Shaping a minibinder against a Streptomyces IclR family regulator

The target is an IclR family transcriptional regulator domain-containing protein from Streptomyces, and the sequence may cover just one domain.

Target sequence: MSKIGGRLPLHCSGVGKVLLAHAGPELTEQVIAQGLRAYTDRTVTAPVRLRALLAECRETGVAVVRQERTPGVESVATRVINADGEVVAALSVVVSAGSVDLRTVRPAVIASGLAVSRRLGWRPSAGVR

Starting binder, 65 residues: RIFGKDYNLSVEIDNDDEDDEDEPWIIYQLDNPEAGISIQLVLLKKDLKDEDEIISLLKEAAEYI

Predicted structure:
């Protein structure tokens, strides 16, 4: 994964944060070294803040992004885990800001990610690598 | 369900880099433009190679949302 910042800016999208949180620290440091571009007034541009959000994502499996990439756009993303406990995909819901309370969307996205992970053979006893 | 079940499937390739050694990010997406909602599945690893399986996973995910 040597190219970052195409149509999927990793530091400011829900799926991007799930990817960064689970791809190992080398990718995170590459993204930081390129500079955390400000797409909106809400974009996380401080490396310490990004690292903290990624650490939270590794614990919870979820990233919530409110208009960090695009005004009027919000998302909730969750990890998808295979039978070996490896995070292999990010699953997200993208909504217009204000159209729905993300506190309602978040549990639905988590349930969806768990269902997909179970279909891939993941069991909670395998943990998350 | 929060957002109903009427979605349009799309697949996007997210890699404008012409470097032959990079593999593109593939975004599998269900859109409901009337509701203003999209559901995305983005692969982190190459473990999932069967596109029909990937689309099936995305459609199952949508049932929870």
């Amino acid at each position: 994964m040597s190219k970052i910042g195409g149509r999927l800016p990793l530091h400011c999208s829900g799926v991007g944060k799930v990817l960064l949180a689970h791809a190992g620290p080398e990718l995170t440091e590459q993204v930081i070294a390129q500079g955390l571009r400000a797409y909106t007034d809400r974009t996380v541009t401080a490396p310490v803040r990004l690292r903290a959000l990624l650490a939270e994502c590794r614990e919870t499996g979820v990233a919530v992004v409110r208009q960090e990439r695009t005004p009027g756009v919000e998302s909730v993303a969750t990890r998808v885990i295979n039978a070996d406990g490896e995070v292999v995909a990010a699953l997200s819901v993208v909504v217009s800001a204000g159209s729905v309370d993300l506190r309602t969307v978040r549990p639905a996205v988590i349930a969806s990610g768990l269902a997909v992970s179970r279909r891939l053979g993941w069991r909670p006893s395998a943990g998350v690598r | 369900r929060i957002f109903g079940k009427d979605y349009n499937l799309s697949v996007e390739i997210d890699n404008d880099d012409e470097d032959d050694e990079d593999e593109p990010w593939i975004i599998y997406q269900l859109d409901n433009p009337e509701a203003g909602i999209s559901i995305q599945l983005v692969l982190l690893k190459k473990d999932l190679k069967d596109e029909d399986e990937i689309i099936s996973l995305l459609k199952e995910a949508a049932e929870y949302i």

The binder's third strand pairs with a target strand, with S38, Q40, V42 and L44 making backbone hydrogen bonds to target V94, S92, A90 and V88. Its helix lays L57, E60, A61 and Y64 against the target helix that carries S112, A115, V116 and R119. Nearer the binder's N-terminus, D14 and D22 meet the target's opening loop. All structures and outcomes here come from computation, not experiment.

1. A first look at K45L+S56K predicts no real change in binding. Binder loop residue K45 gives up its packing and backbone hydrogen bond with target V88, and helix position 56 stops hydrogen bonding to target R119. Neither replacement finds a steady partner, which suggests that the old contacts are dispensable. The starting design stays.

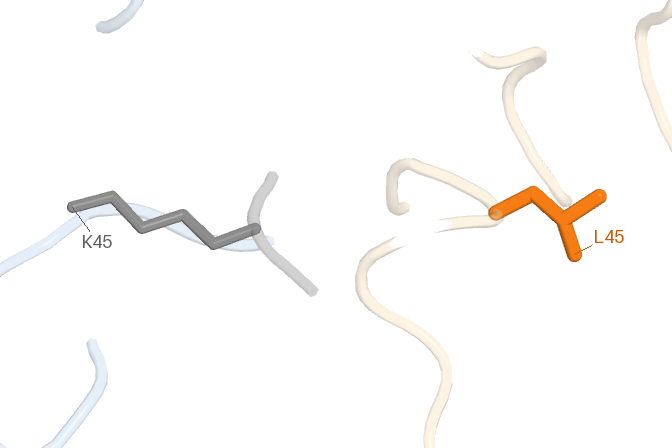
K45L, with the old binder laid onto the new pose, the old side chain gray and the new one orange; target residues, blue in close-ups, are too distant to be drawn here. Only one of the repeated predictions is pictured each time, with dashes for its possible hydrogen bonds; the discussion ignores those that don't recur across predictions.

2. For the D17P+G36D+I39F variant, predicted affinity stays level with the best design so far. On the third strand, D36 adds a hydrogen bond to target S96, and the larger F39 packs on target L91, S92 and V93, which isoleucine only grazes. Loop position 17 has no steady contact either way. Losses elsewhere, including the bonds from binder S56 to target R119, may offset the gains.

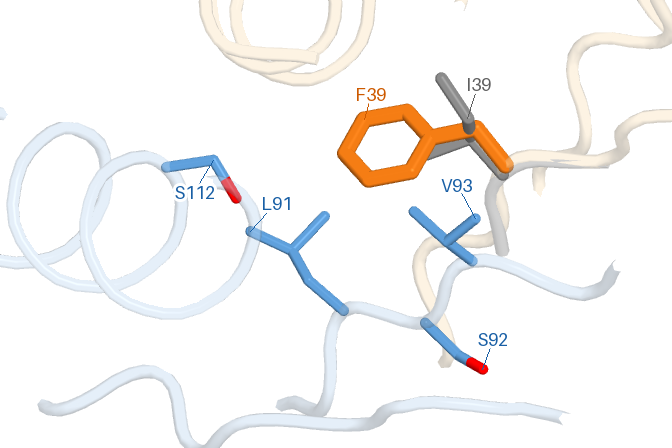
I39F beside target L91, S92, V93 and S112.

3. For binding to the target, D14L+E60I is computed to be neutral. On the first strand, L14 trades a hydrogen bond to the backbone of target L8 for packing on that residue. On the helix, I60 exchanges the salt bridge to target R119 for packing on A115, V116 and R119. Nonpolar contact appears able to stand in for these polar bonds.

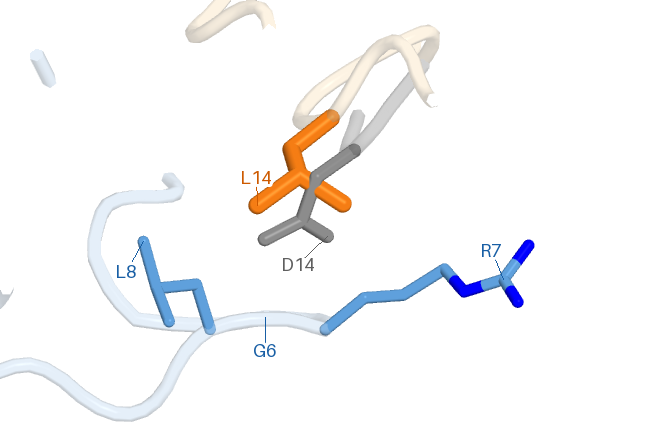
D14L beside target G6, R7 and L8.

4. Against the best design so far, D14L+D22G ties on predicted affinity. L14 again packs on target R7 and L8, while glycine in the binder's loop cannot keep the hydrogen bond from D22 to target S2. Two ties with different companion mutations suggest that leucine is tolerated at position 14 but offers little.

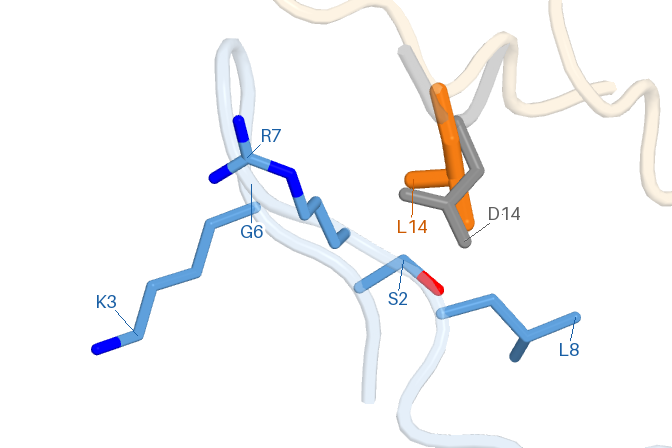
D14L with target S2, K3, G6, R7 and L8.

5. The modelled interaction of L44P+Y64R keeps about the strength of the best design so far. Proline has no backbone NH to donate, and the end of the third strand loses its pairing with target V88, while binder V42 and L43 pick up packing on target L19 and A89. On the helix, R64 retains target S112 and A115 but lets go of A111. The end of the strand pairing seems expendable.

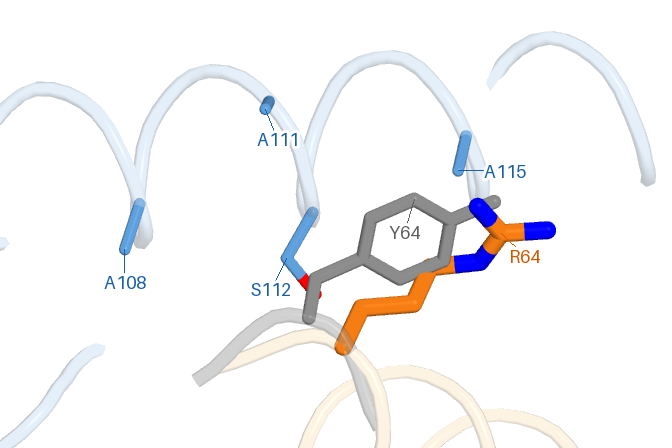
Y64R facing target A108, A111, S112 and A115.

6. A first look at D14Y+L41Y+L43Q predicts weaker binding. Y14 packs on target K3, I4 and R7 but lacks the hydrogen bond to L8. On the third strand, Y41 reaches beyond target L91 to V80 and A89, and Q43, like leucine, only brushes V88 and A89. Polar groups may suit this nonpolar patch poorly despite the added contact, though no single mutation can be blamed. The starting design remains the best.

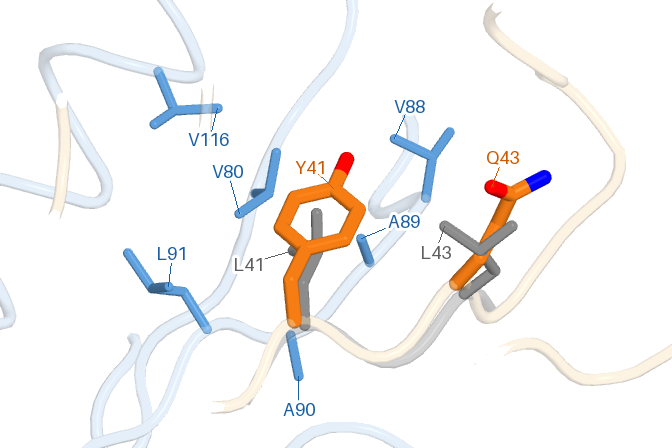
L41Y+L43Q near target V80, V88, A89, A90, L91 and V116.

7. For the I37V+L44P+D47F variant, predicted affinity rises. V37 keeps the strand's packing on target V95, and P44 again loosens the pairing with V88. In the following loop, F47 still packs on target V88 and gives up a hydrogen bond to N82, but removes a negative charge from beside target E86. Relief of repulsion is a possible explanation, although variant 5 also loses that close approach and only ties. All three mutations are carried forward.

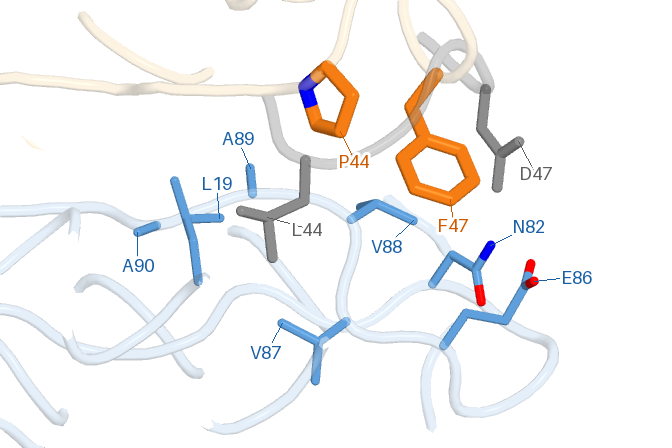
L44P+D47F with target L19, N82, E86, V87, V88, A89 and A90.

8. For binding, E12W+S38F+P44W is predicted to be neutral. On the first strand, W12 replaces a salt bridge to target R7 with packing on I4. F38 adds packing on target V94, and W44 restores the backbone bond to V88 while reaching L19 and A23. All this aromatic surface brings no net benefit, so P44 stays.

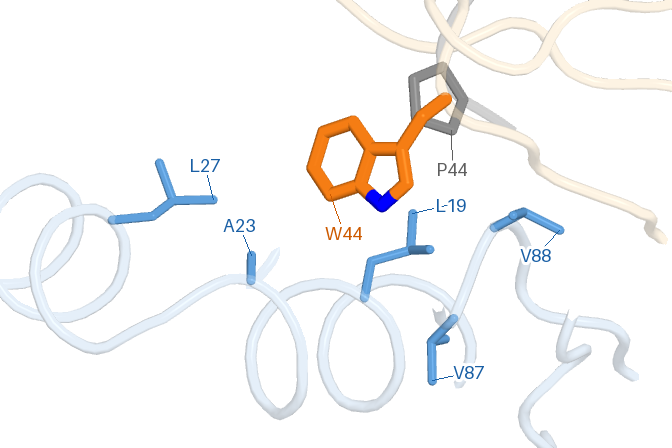
P44W among target L19, A23, L27, V87 and V88.

9. Against the best design so far, D16V+D20A+A61G ties on computed affinity. In the binder's loop, V16 gains packing on target R7, and A20 loses only a glancing contact with S2. On the helix, G61 keeps the backbone hydrogen bond to target S112 but has no methyl group to rest on L91. These small gains and losses may cancel.

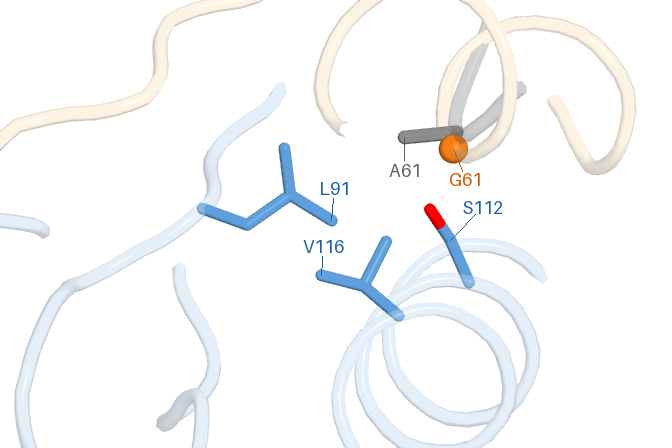
A61G near target L91, S112 and V116.

10. The modelled interaction of E12A+L58Q loses strength against the best design so far. A12 touches target I4 in place of the salt bridge to R7, and helix position 58 loses its faint contact with target L91. Variant 8 drops the same bridge and ties, so that loss is an incomplete explanation. Alanine may compensate less well than tryptophan, or glutamine may unsettle the binder's own packing.

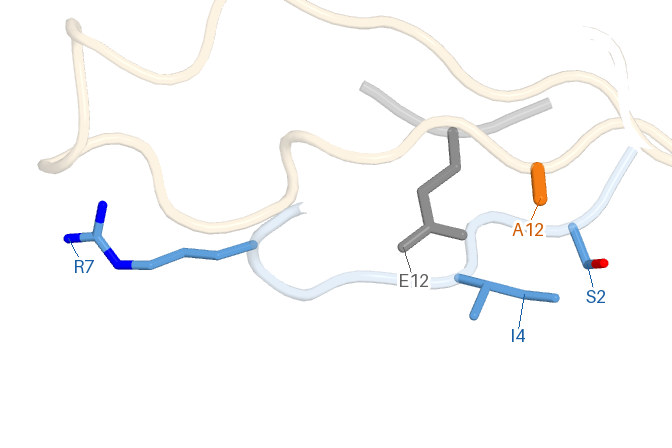
E12A beside target S2, I4 and R7.

11. A first look at W25V+E60F predicts stronger binding. On the second strand, the smaller V25 leaves target L19 and packs on I4 and G5, while binder E23 forms backbone hydrogen bonds with target K3 and G5. Removing the bulky ring may let the target's opening loop settle against the binder. F60 gives up the salt bridge and lies across target A115, V116 and R119. I60 reaches the same residues in a tie, so covering them may not be enough alone. Both mutations are kept.

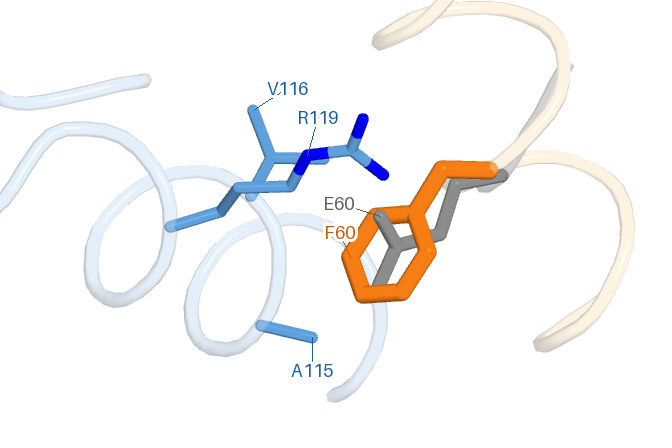
E60F against target A115, V116 and R119.

12. For the V25I+L41E+V42I variant, predicted affinity falls sharply. I25 holds target I4 but loses G5, and I42 keeps its backbone pairing with target A90 while adding L19 to its packing on V15. E41 makes only marginal contact with target L91, where leucine sits snugly. A carboxylate in this nonpolar patch is the likeliest cause, since burying charge is costly and the other replacement here, tyrosine, also appears in a losing variant.

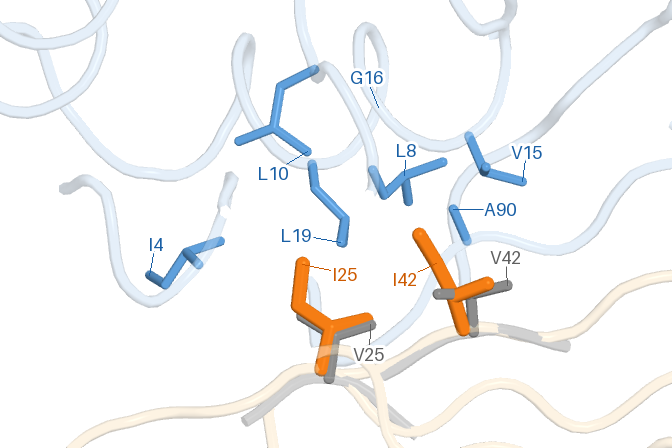
V42I+V25I with target I4, L8, L10, V15, G16, L19 and A90.

13. For binding, F3S+I65T is predicted to be detrimental. In the best design so far, F3 packs on target V93, V95 and V100, and I65 on target V93 and S112, so both ends of the binder meet on one patch. S3 has no steady contact and T65 scarcely reaches. Making both residues smaller and more polar probably leaves these valines poorly covered.

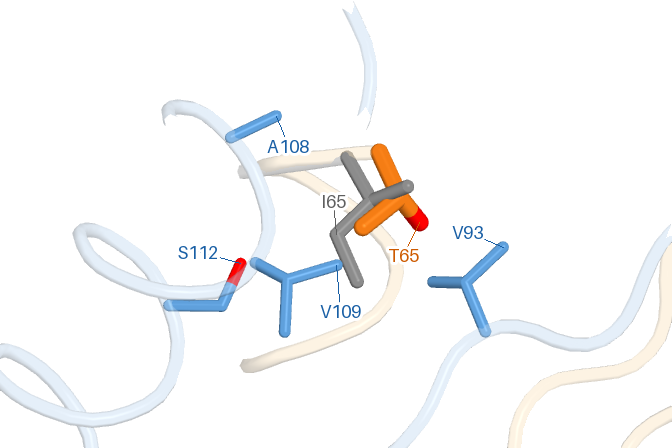
I65T near target V93, A108, V109 and S112.

14. Against the best design so far, F3M+F47H+S56G ties on predicted affinity. H47 still packs on target V88, and G56 drops the hydrogen bond to target R119. M3 loses the valine contacts just as serine does, but binder I65 now extends to target A108 and V109. The tie suggests that F3 is replaceable, at least while I65 remains.

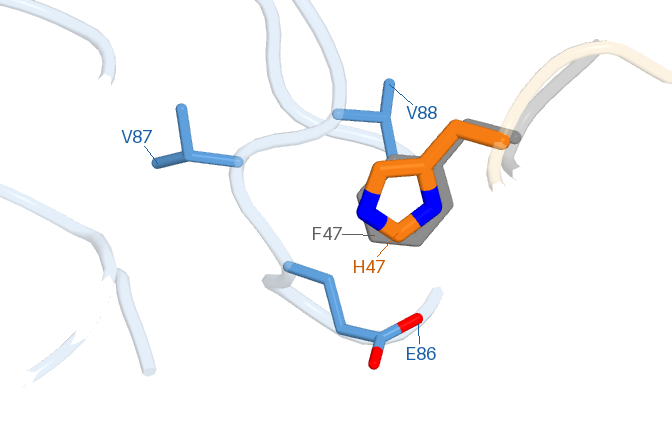
F47H beside target E86, V87 and V88.

15. The modelled interaction of D16Y+Y64Q keeps roughly the strength of the best design so far. Y16 swaps a salt bridge with target K3 for packing on L10, and Q64 retains target S112 but not A115. As in variant 5, the binder's helix seems to manage without a ring at position 64. Neither mutation is adopted.

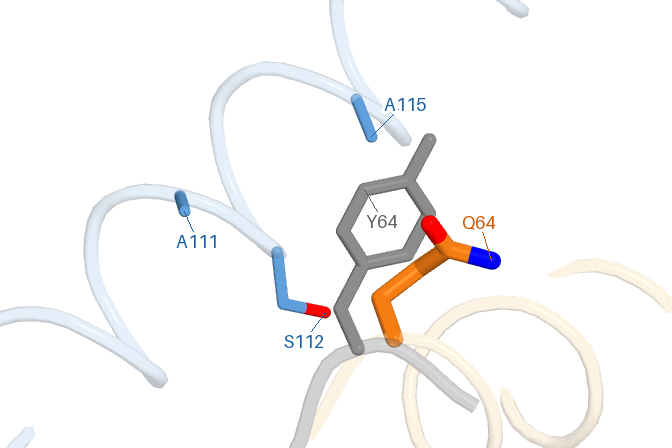
Y64Q facing target A111, S112 and A115.

16. A first look at I2L+D22A predicts improved binding. L2 packs on target T104 as well as V105, perhaps because leucine's branch lies farther from the backbone. A22 keeps the packing on target K3, and neighbouring binder E23 gains contact with I4. These modest changes do not reveal which mutation matters more, and both are carried forward.

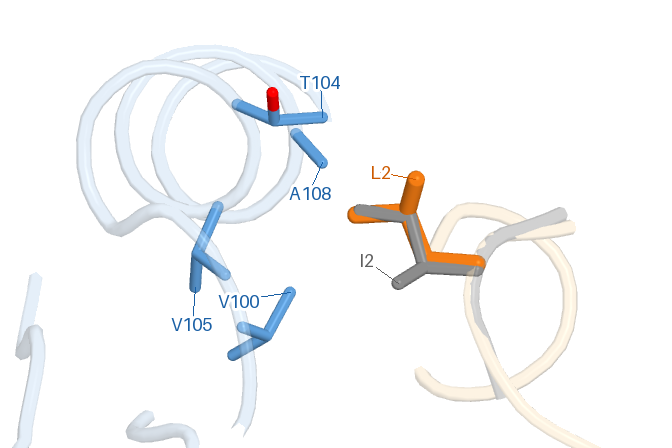
I2L near target V100, T104, V105 and A108.

The best design overall comes from variant 16. It carries I2L+D22A+W25V+I37V+L44P+D47F+E60F and is predicted to bind far better than the start, with a confidently modelled interface.

Final sequence: RLFGKDYNLSVEIDNDDEDDEAEPVIIYQLDNPEAGVSIQLVLPKKFLKDEDEIISLLKFAAEYI

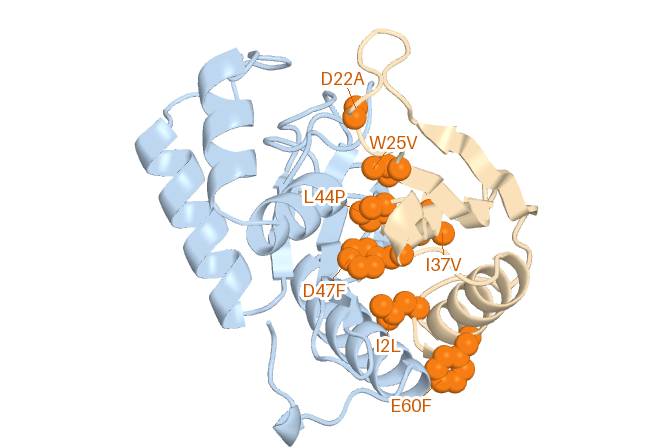
The final complex, with the target pale blue, the binder pale orange and the side chains that differ from the start as orange spheres.

The predictions favor a binder that pairs S38, Q40 and V42 with the backbone of target V94, S92 and A90, and flanks this pairing with nonpolar side chains: V37 on target V95, L41 on L91 and V42 on V15. Position 44 accepts very different residues, and an uncharged ring at 47 suits the surface by target V88 and E86.

Along the target helix, they favor hydrophobic cover from binder L57 and F60 over A115, V116, R119 and L120, with no need for a salt bridge to R119. Leucine at binder position 2 and isoleucine at 65 suit target V105 and V93. At the target's opening loop, the favored arrangement has compact A22 and V25, backbone bonds from E23, and acidic E12 and D14 facing target R7, though leucine can replace D14.

The predictions argue against charge at binder position 41, polar replacements at 41 and 43 together, and small polar residues at both 3 and 65. They also give little reward for simply adding bulk. Because every variant changes several residues, these preferences are firmer for the combinations than for any one mutation.